# Minibinder design against an ATP-binding cassette domain-containing protein

The target was an ATP-binding cassette domain-containing protein from Pseudomonadota, or possibly one domain of it.

Target sequence: PVLREAALQLDAGAHVALRGASGAGKTTLLDERVVLIGQRPYLYAGSIADNIRLARPGASAALVEEAARRACVMEFAQALPRGLDTPLGSRGHGLSGGQAQRVALARLFLRDPGLILLDEPAAHLDAATQARVLDEVLAFAQGRTLLLATHADAVARRLPRQWMLEQGRLRELQPA

Starting binder sequence: SPRNFFLGAFKNLIEILREKGDEEGLKKAEKMYEELKKAPPSDEKLLSKAYKALFKIAKDFLEKQQ

The two are predicted to dock like this:
């Protein structure tokens, strides 16, 4: 039985864009080894820094700031009088959709996951910000398993493998 | 292949679920893992099922972490 399993080539560390899927909802769920960030991530009434620390409650201010920087949160936060200490309302009231998305993505950089599941992680971002955020996500994901669901061609092309989910069927697409 | 990706993902998830004592999630993940091992690599309907299961099991597990 172990020999049978060893004959299977496990695809650990693969980075895959999944096209045609949608609908993770309001969710950001974190564990030590699995990160799942949905299209409309959960934010609560607390500071931007507090929301980032959801991933690692004891993280130092320096670690939180670095995570924020990698997720392009510092771009807008540094213009605020309280910076990362800026209080947010319930469900992240006070931020645009793209800003809230980036705050949630910063959580990724405070974890050490083997498995990263992202659902439309850049849906609310302009093209330039999207590219920078994805660069950081892909760099962080080196050596880790990443499944990134997206409807955007520009996002999907950033990953080496693309799959299509269509009519209850999932297949791998041919490389261009 | 997509099958090999899901096998790896479920193996990681199974280890987490076992360690944390999520018996319900563990049973579901192990069942999906065994179905994937037996299936041809190109079983597109099973792969769709695996995708949905991966997200559902991970989500259910993480929501239980209170």
């Amino acid at each position: 039985p172990v020999l049978r399993e060893a004959a299977l080539q496990l695809d650990a560390g693969a980075h895959v864009a999944l096209r045609g899927a949608s609908g993770a909802g309001k969710t950001t769920l974190l564990d030590e080894r699995v990160v799942l960030i949905g299209q409309r991530p959960y934010l609560y009434a607390g500071s931007i820094a507090d929301n980032i620390r959801l991933a690692r409650p004891g993280a130092s201010a320096a670690l939180v700031e670095e995570a924020a920087r990698r997720a392009c949160v510092m771009e807008f936060a540094q213009a605020l009088p309280r910076g990362l200490d800026t209080p947010l309302g319930s469900r992240g009231h006070g931020l645009s959709g793209g800003q809230a998305q980036r705050v949630a993505l910063a959580r990724l950089f405070l974890r050490d996951p083997g498995l990263i599941l992202l659902d439309e992680p850049a849906a609310h971002l302009d093209a330039a910000t999207q590219a920078r955020v994805l660069d950081e996500v892909l760099a962080f994901a080196q050596g880790r398993t990443l499944l990134l669901a997206t409807h955007a061609d520009a996002v999907a092309r950033r990953l080496p493998r693309q799959w299509m989910l269509e009519q209850g069927r999932l297949r791998e697409l041919q490389p261009a | 292949s997509p099958r090999n990706f899901f096998l790896g993902a479920f193996k990681n998830l199974i280890e987490i679920l076992r360690e944390k004592g999520d018996e319900e999630g563990l049973k579901k993940a192990e069942k999906m893992y065994e179905e994937l091992k037996k299936a041809p690599p190109s079983d597109e309907k099973l792969l769709s099922k695996a995708y949905k299961a991966l997200f559902k099991i991970a989500k259910d597990f993480l929501e239980k972490q209170q």

All structures and binding changes described here were computed, not measured.

## The binder's first and third helices

The first variant combined Pro2Tyr and Tyr51Leu, which were predicted to destabilize the complex greatly. Binder Pro2 had rested against target Trp163, Leu170 and Glu172, and Tyr51 against target Leu18, Ala21, Leu147 and Leu165. No reliable pose emerged, so crowding at position 2 and lost aromatic packing at 51 both remained possible causes.

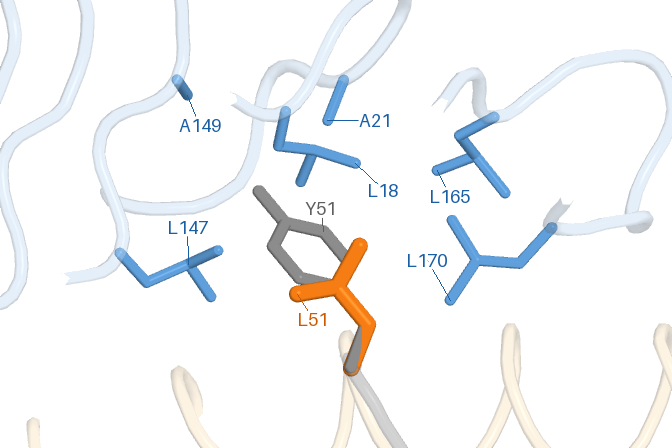
Tyr51Leu near target Leu18, Ala21, Leu147 and Leu165, with the old side chain gray, the new one orange and target residues blue. These views use one predicted model apiece and draw its polar contacts as dashes; the text goes by what most predictions agree on, which may be fewer bonds.

Arg3Tyr, Phe6Met and Leu62Met left the binder about equally potent in the prediction, and were not kept. Binder position 3 made no lasting contact either way. Met6 only grazed target Leu170, where phenylalanine had covered both Trp163 and Leu170. Position 62 shifted from target Leu29 to Thr28, and binder Phe55 reached Thr27, perhaps offsetting that loss.

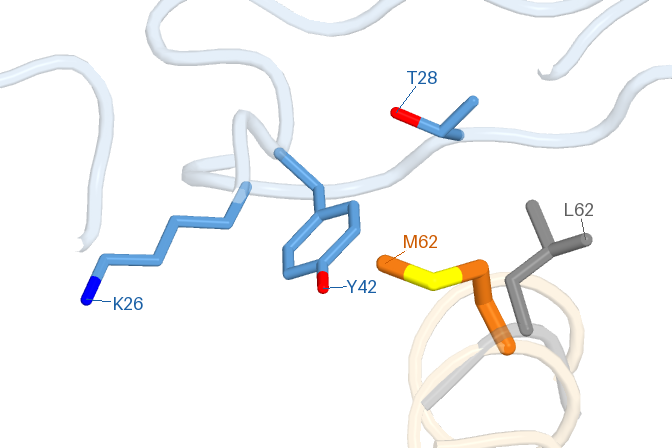
Leu62Met near target Lys26, Thr28 and Tyr42, with the old binder laid onto the new pose.

Once Glu44Gln and Ser48Ala were introduced, the modelled interaction persisted essentially unaltered, and the starting design remained the best so far. In the third helix, Gln44 gave up a salt bridge to target Arg169 but kept its packing and its backbone hydrogen bond with Leu170. Ala48 lost serine's hydrogen bond to the target's Gly168 backbone while still touching Gly168 and Arg169. Both side-chain bonds therefore seemed dispensable.

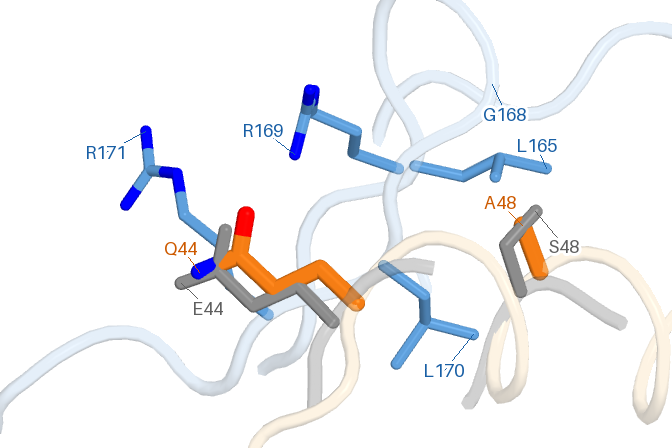
Glu44Gln and Ser48Ala beside target Gly168, Arg169, Leu170 and Arg171.

The binder was changed by Arg3Tyr, Lys11Phe and Leu47Lys, and severe impairment of predicted binding followed, with no dependable pose. Binder Lys11 had paired with target Glu5, but that salt bridge had also vanished in the preceding variant without evident cost. Placing a charge where Leu47 had met the target's nonpolar Leu170 was a likelier, though untested, explanation.

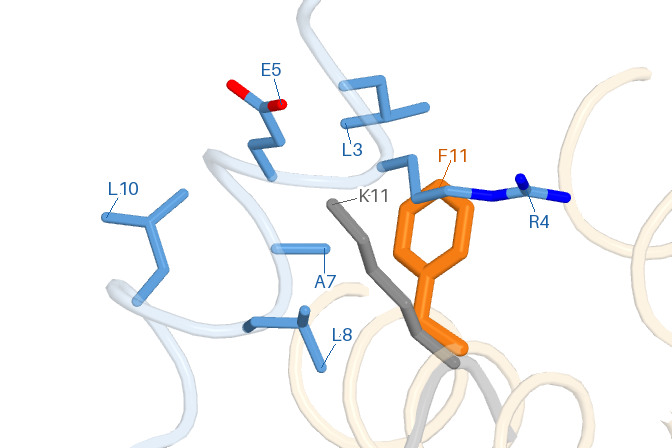
Lys11Phe near target Glu5, Leu8 and Leu10.

## Around the target's Arg169 strand and its neighbors

Ser1Asp with Glu44Trp was computed to destabilize the complex sharply, leaving its geometry uncertain. Binder Ser1 had brushed target Asp11, Arg161 and Glu172, so aspartate might have met repulsion from the two acids. Tryptophan might also have been too bulky to preserve the backbone pairing of position 44 with target Leu170.

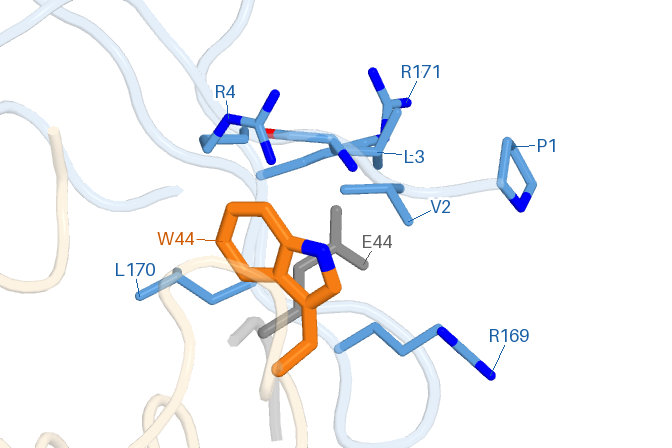
Glu44Trp near target Arg169, Leu170 and Arg171.

Leu7Ile, Glu44Gln and Tyr51Phe rendered the binder less potent in the model. Position 7 lost a marginal contact with target Leu8, Gln44 behaved as before, and Phe51 retained tyrosine's packing partners. Binder Lys11 again lost its salt bridge. These contacts did not explain the decline.

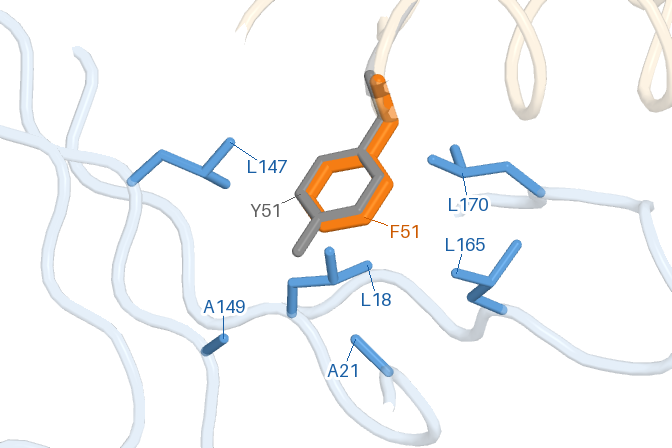
Tyr51Phe among target Leu18, Ala21, Leu147 and Leu165.

With Leu7Phe, Gly8Phe and Ala9Tyr in place, the predicted interaction weakened drastically, and the binder could not be placed reliably. In its first helix, Leu7 and Gly8 had skimmed target Leu8 and Leu10, while Ala9 sat against Leu115. Three consecutive aromatic rings probably demanded more room than this surface offered.

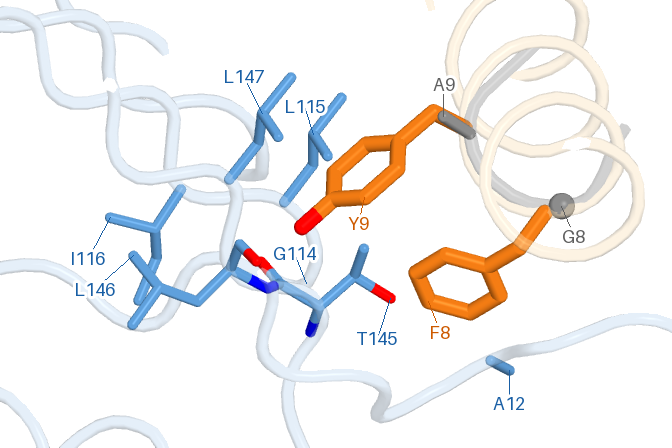
Ala9Tyr and Gly8Phe near target Gly114, Leu115 and Thr145, with the variant laid onto the earlier design's pose.

Glu44Arg and Phe61Tyr brought an impairment of computed binding. Arg44 kept the backbone hydrogen bond, but lost the salt bridge to target Arg169 and put a positive charge near Arg171. That repulsion may have outweighed a new hydrogen bond from binder Tyr61 to target Asp31. None of these mutations had displaced the starting design.

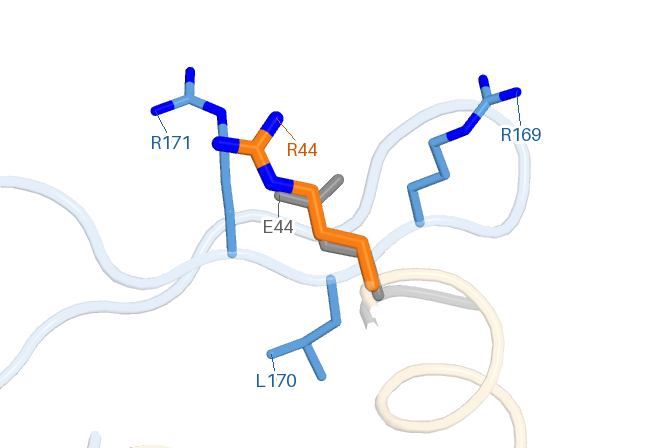
Glu44Arg beside target Arg169, Leu170 and Arg171.

## Near target Gly114 and Arg33

Asn12Gln together with Glu15Asn was predicted to stabilize the complex, and this variant became the best design so far. Binder Asn12 had made no persistent contact, whereas glutamine, one methylene longer, lay against target Gly114 and hydrogen-bonded to Thr145. Position 15 lost only a faint contact with target Arg33. The added reach offered a plausible explanation, although neither mutation was tested alone.

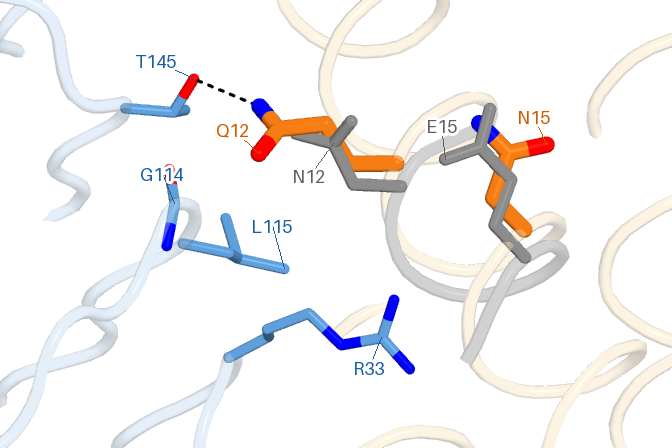
Asn12Gln and Glu15Asn near target Arg33, Gly114, Leu115 and Thr145.

Adding Glu19Lys and Ala58Leu to that design made the binder less potent by prediction, so both were dropped. Binder Leu58 gained packing on target Leu29 and Leu36, but the charge reversal at 19 broke a salt bridge with Arg33. Binder Phe5 also lost target Ala14 and Val16, and Gln12 lost its bond to Thr145, suggesting that a local gain came with a poorer fit elsewhere.

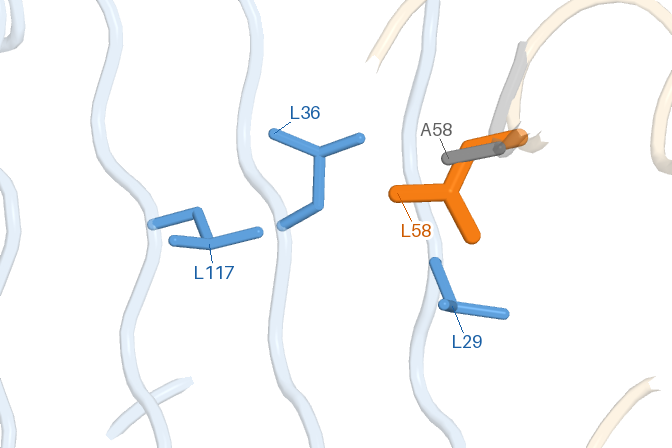
Ala58Leu near target Leu29, Leu36 and Leu117, with the old binder laid onto the new pose.

## The Leu170 and Asp31 sides of the interface

Once Leu47Ile, Ser48Phe and Phe55Tyr were introduced, the modelled interaction weakened, and they were set aside. Binder Ile47 still met target Leu170, Phe48 added Leu165 while losing the hydrogen bond to Gly168, and Tyr55 exchanged Leu147 for Leu36. Binder Pro2 and Tyr51 lost touch with target Leu170 and Ala21, respectively, as though the extra bulk had nudged the helices.

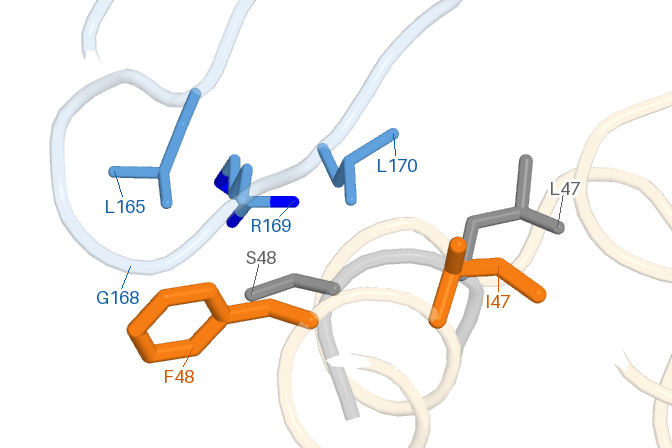
Ser48Phe and Leu47Ile beside target Leu165, Gly168, Arg169 and Leu170.

The binder was next changed by Leu7Lys, Leu13Asn and Glu44Pro, which severely impaired predicted binding and yielded no credible pose. Binder Leu7 and Leu13 had contributed little direct contact, though they might have supported the fold. Proline, which lacks an amide hydrogen and constrains the backbone, could have disrupted the pairing of position 44 with target Leu170.

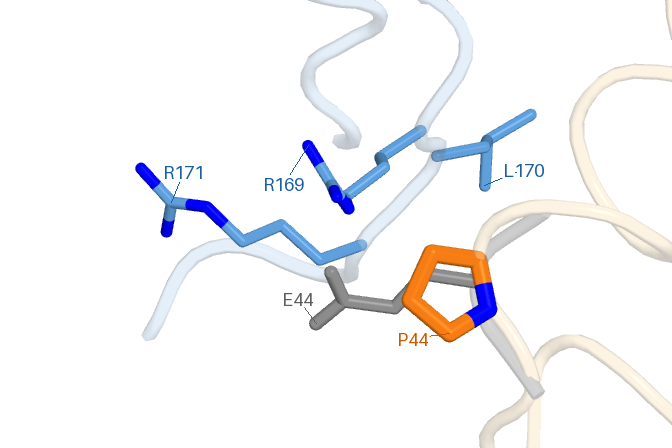
Glu44Pro near target Arg169, Leu170 and Arg171, with the variant laid onto the earlier design's pose.

Ile16Glu with Glu44Gln stabilized the complex in the model, giving a new best design so far. Binder Ile16 had touched target Arg33, while Glu16 also reached Asp31 and Val34, despite sharing the charge of Asp31. Binder Gln12 gained a hydrogen bond to the target's Gly114 backbone. Position 44, already without its salt bridge in the parent design, kept the same contacts, so Glu16 was the likelier contributor.

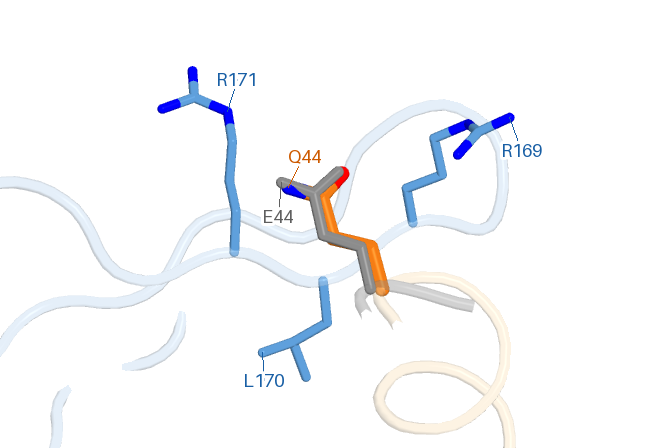
Glu44Gln alongside target Arg169, Leu170 and Arg171.

Phe5Arg, Lys11Leu and Lys45Thr were predicted to render this binder far less potent, with no trustworthy pose. Binder Lys11 had only grazed target Leu10, and Lys45 had lain against the like-charged Arg169. Phe5, however, had filled a largely nonpolar site formed by target Ala14, Val16, Thr145, Leu146, Leu147 and Trp163. Burying arginine there was probably costly.

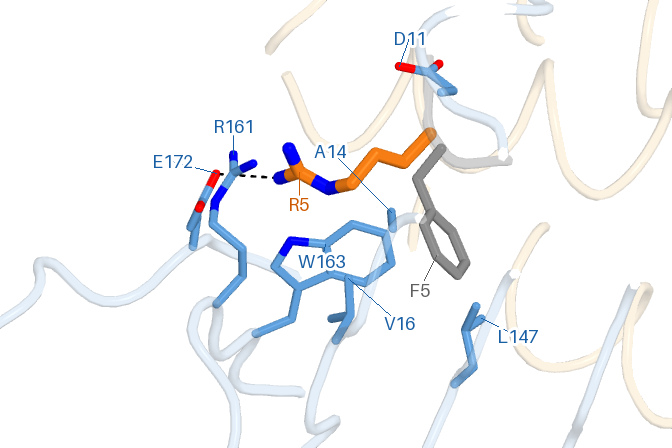
Phe5Arg near target Ala14, Val16, Leu147 and Trp163.

After Pro2Trp, Gln44Ser and Phe61His were introduced, the computed interaction weakened greatly, and the pose again became uncertain. Serine shortened a side chain that had lain along target Arg169 to Arg171, and histidine replaced the ring resting on Asp31. As with tyrosine earlier, a large aromatic at binder position 2 might not have fitted beside target Trp163.

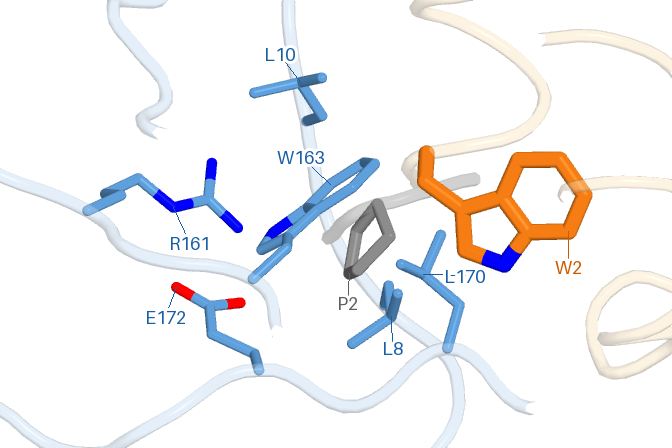
Pro2Trp near target Trp163, Leu170 and Glu172.

## Around target Leu29 to Val34

Phe61Met and Leu62Phe led to a large impairment of predicted binding. Binder Phe62 added target Leu30 and Val34 to leucine's partners, Leu29 and Asp31. However, Met61 let go of Asp31, and binder Glu63 and Gln66 both lost target Leu29. The larger ring may have dislodged the end of the helix.

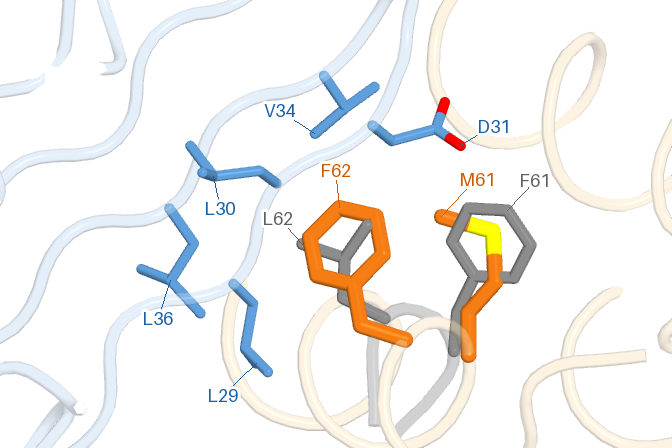
Leu62Phe and Phe61Met near target Leu29, Leu30, Asp31 and Val34.

Glu16Gly and Gln66Leu were computed to destabilize the complex strongly. Binder Leu66 touched target Leu29 as glutamine had, but Gly16 retained only glancing contact with Asp31 and Arg33. Binder Gln12 also lost hydrogen bonds to the target backbone at Gly114 and Leu115. Glycine removes packing and favors helices poorly, so it may have loosened this whole stretch.

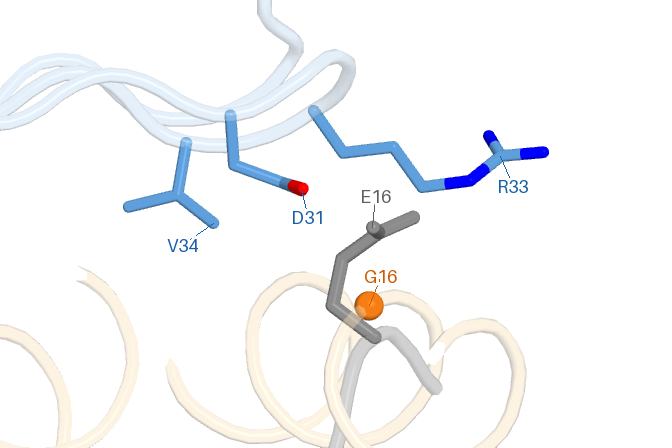
Glu16Gly near target Asp31, Arg33 and Val34.

Lys11Ser, Ser48Ala and Gln65Leu made the binder more potent in the prediction, and all three were kept. Binder position 11 surrendered a slight contact with target Leu10. Ala48 again kept its packing on Gly168 and Arg169 without the hydrogen bond. Leu65 reached target Asp31, where glutamine had made no stable contact. That packing, or the helix preference of alanine and leucine, may have helped.

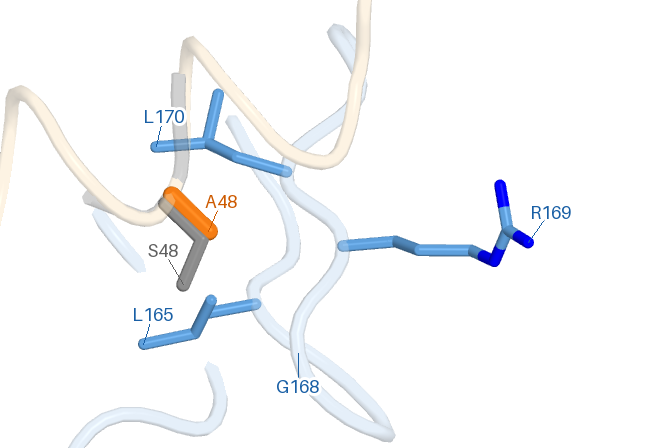
Ser48Ala beside target Leu165, Gly168, Arg169 and Leu170.

## The interface as a whole

The best design overall carried Lys11Ser, Asn12Gln, Glu15Asn, Ile16Glu, Glu44Gln, Ser48Ala and Gln65Leu. It had a confidently modelled interface and was predicted to bind far better than the starting design.

Final binder sequence: SPRNFFLGAFSQLINELREKGDEEGLKKAEKMYEELKKAPPSDQKLLAKAYKALFKIAKDFLEKLQ

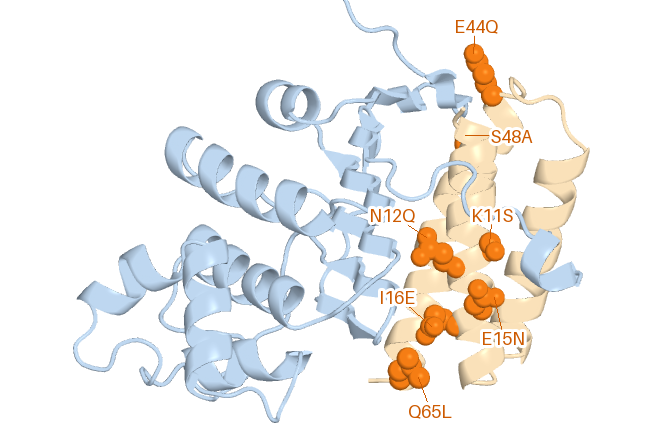
The final complex, with the target pale blue, the binder pale orange and side chains that differ from the start as orange spheres.

The predictions favored a nonpolar center, with binder Phe5 on target Val16, Leu147 and Trp163, Tyr51 on Leu18 and Leu165, Leu54 and Phe55 on Leu117, and Phe6 and Leu47 on Leu170. Compact side chains suited binder positions 2, 9 and 48. Position 44 paired its backbone with target Leu170, and glutamine served there without a charge.

At the rim, the predictions favored polar side chains with reach. Binder Gln12 hydrogen-bonded to target Gly114 and Thr145, while Glu16 and Lys20 finally formed salt bridges with Arg33 and Asp31, respectively. Leucines at binder positions 62 and 65 covered the target's Leu29 and Asp31 region.

Because mutations always came in groups, the cautions are inferences. The predictions argued against positive charges at binder positions 5, 19, 44 and 47, aromatics at 2, 7 to 9, 44, 48 and 62, glycine at 16 and proline at 44. They also disfavored extra local packing when it came with a poorer fit elsewhere along the helices.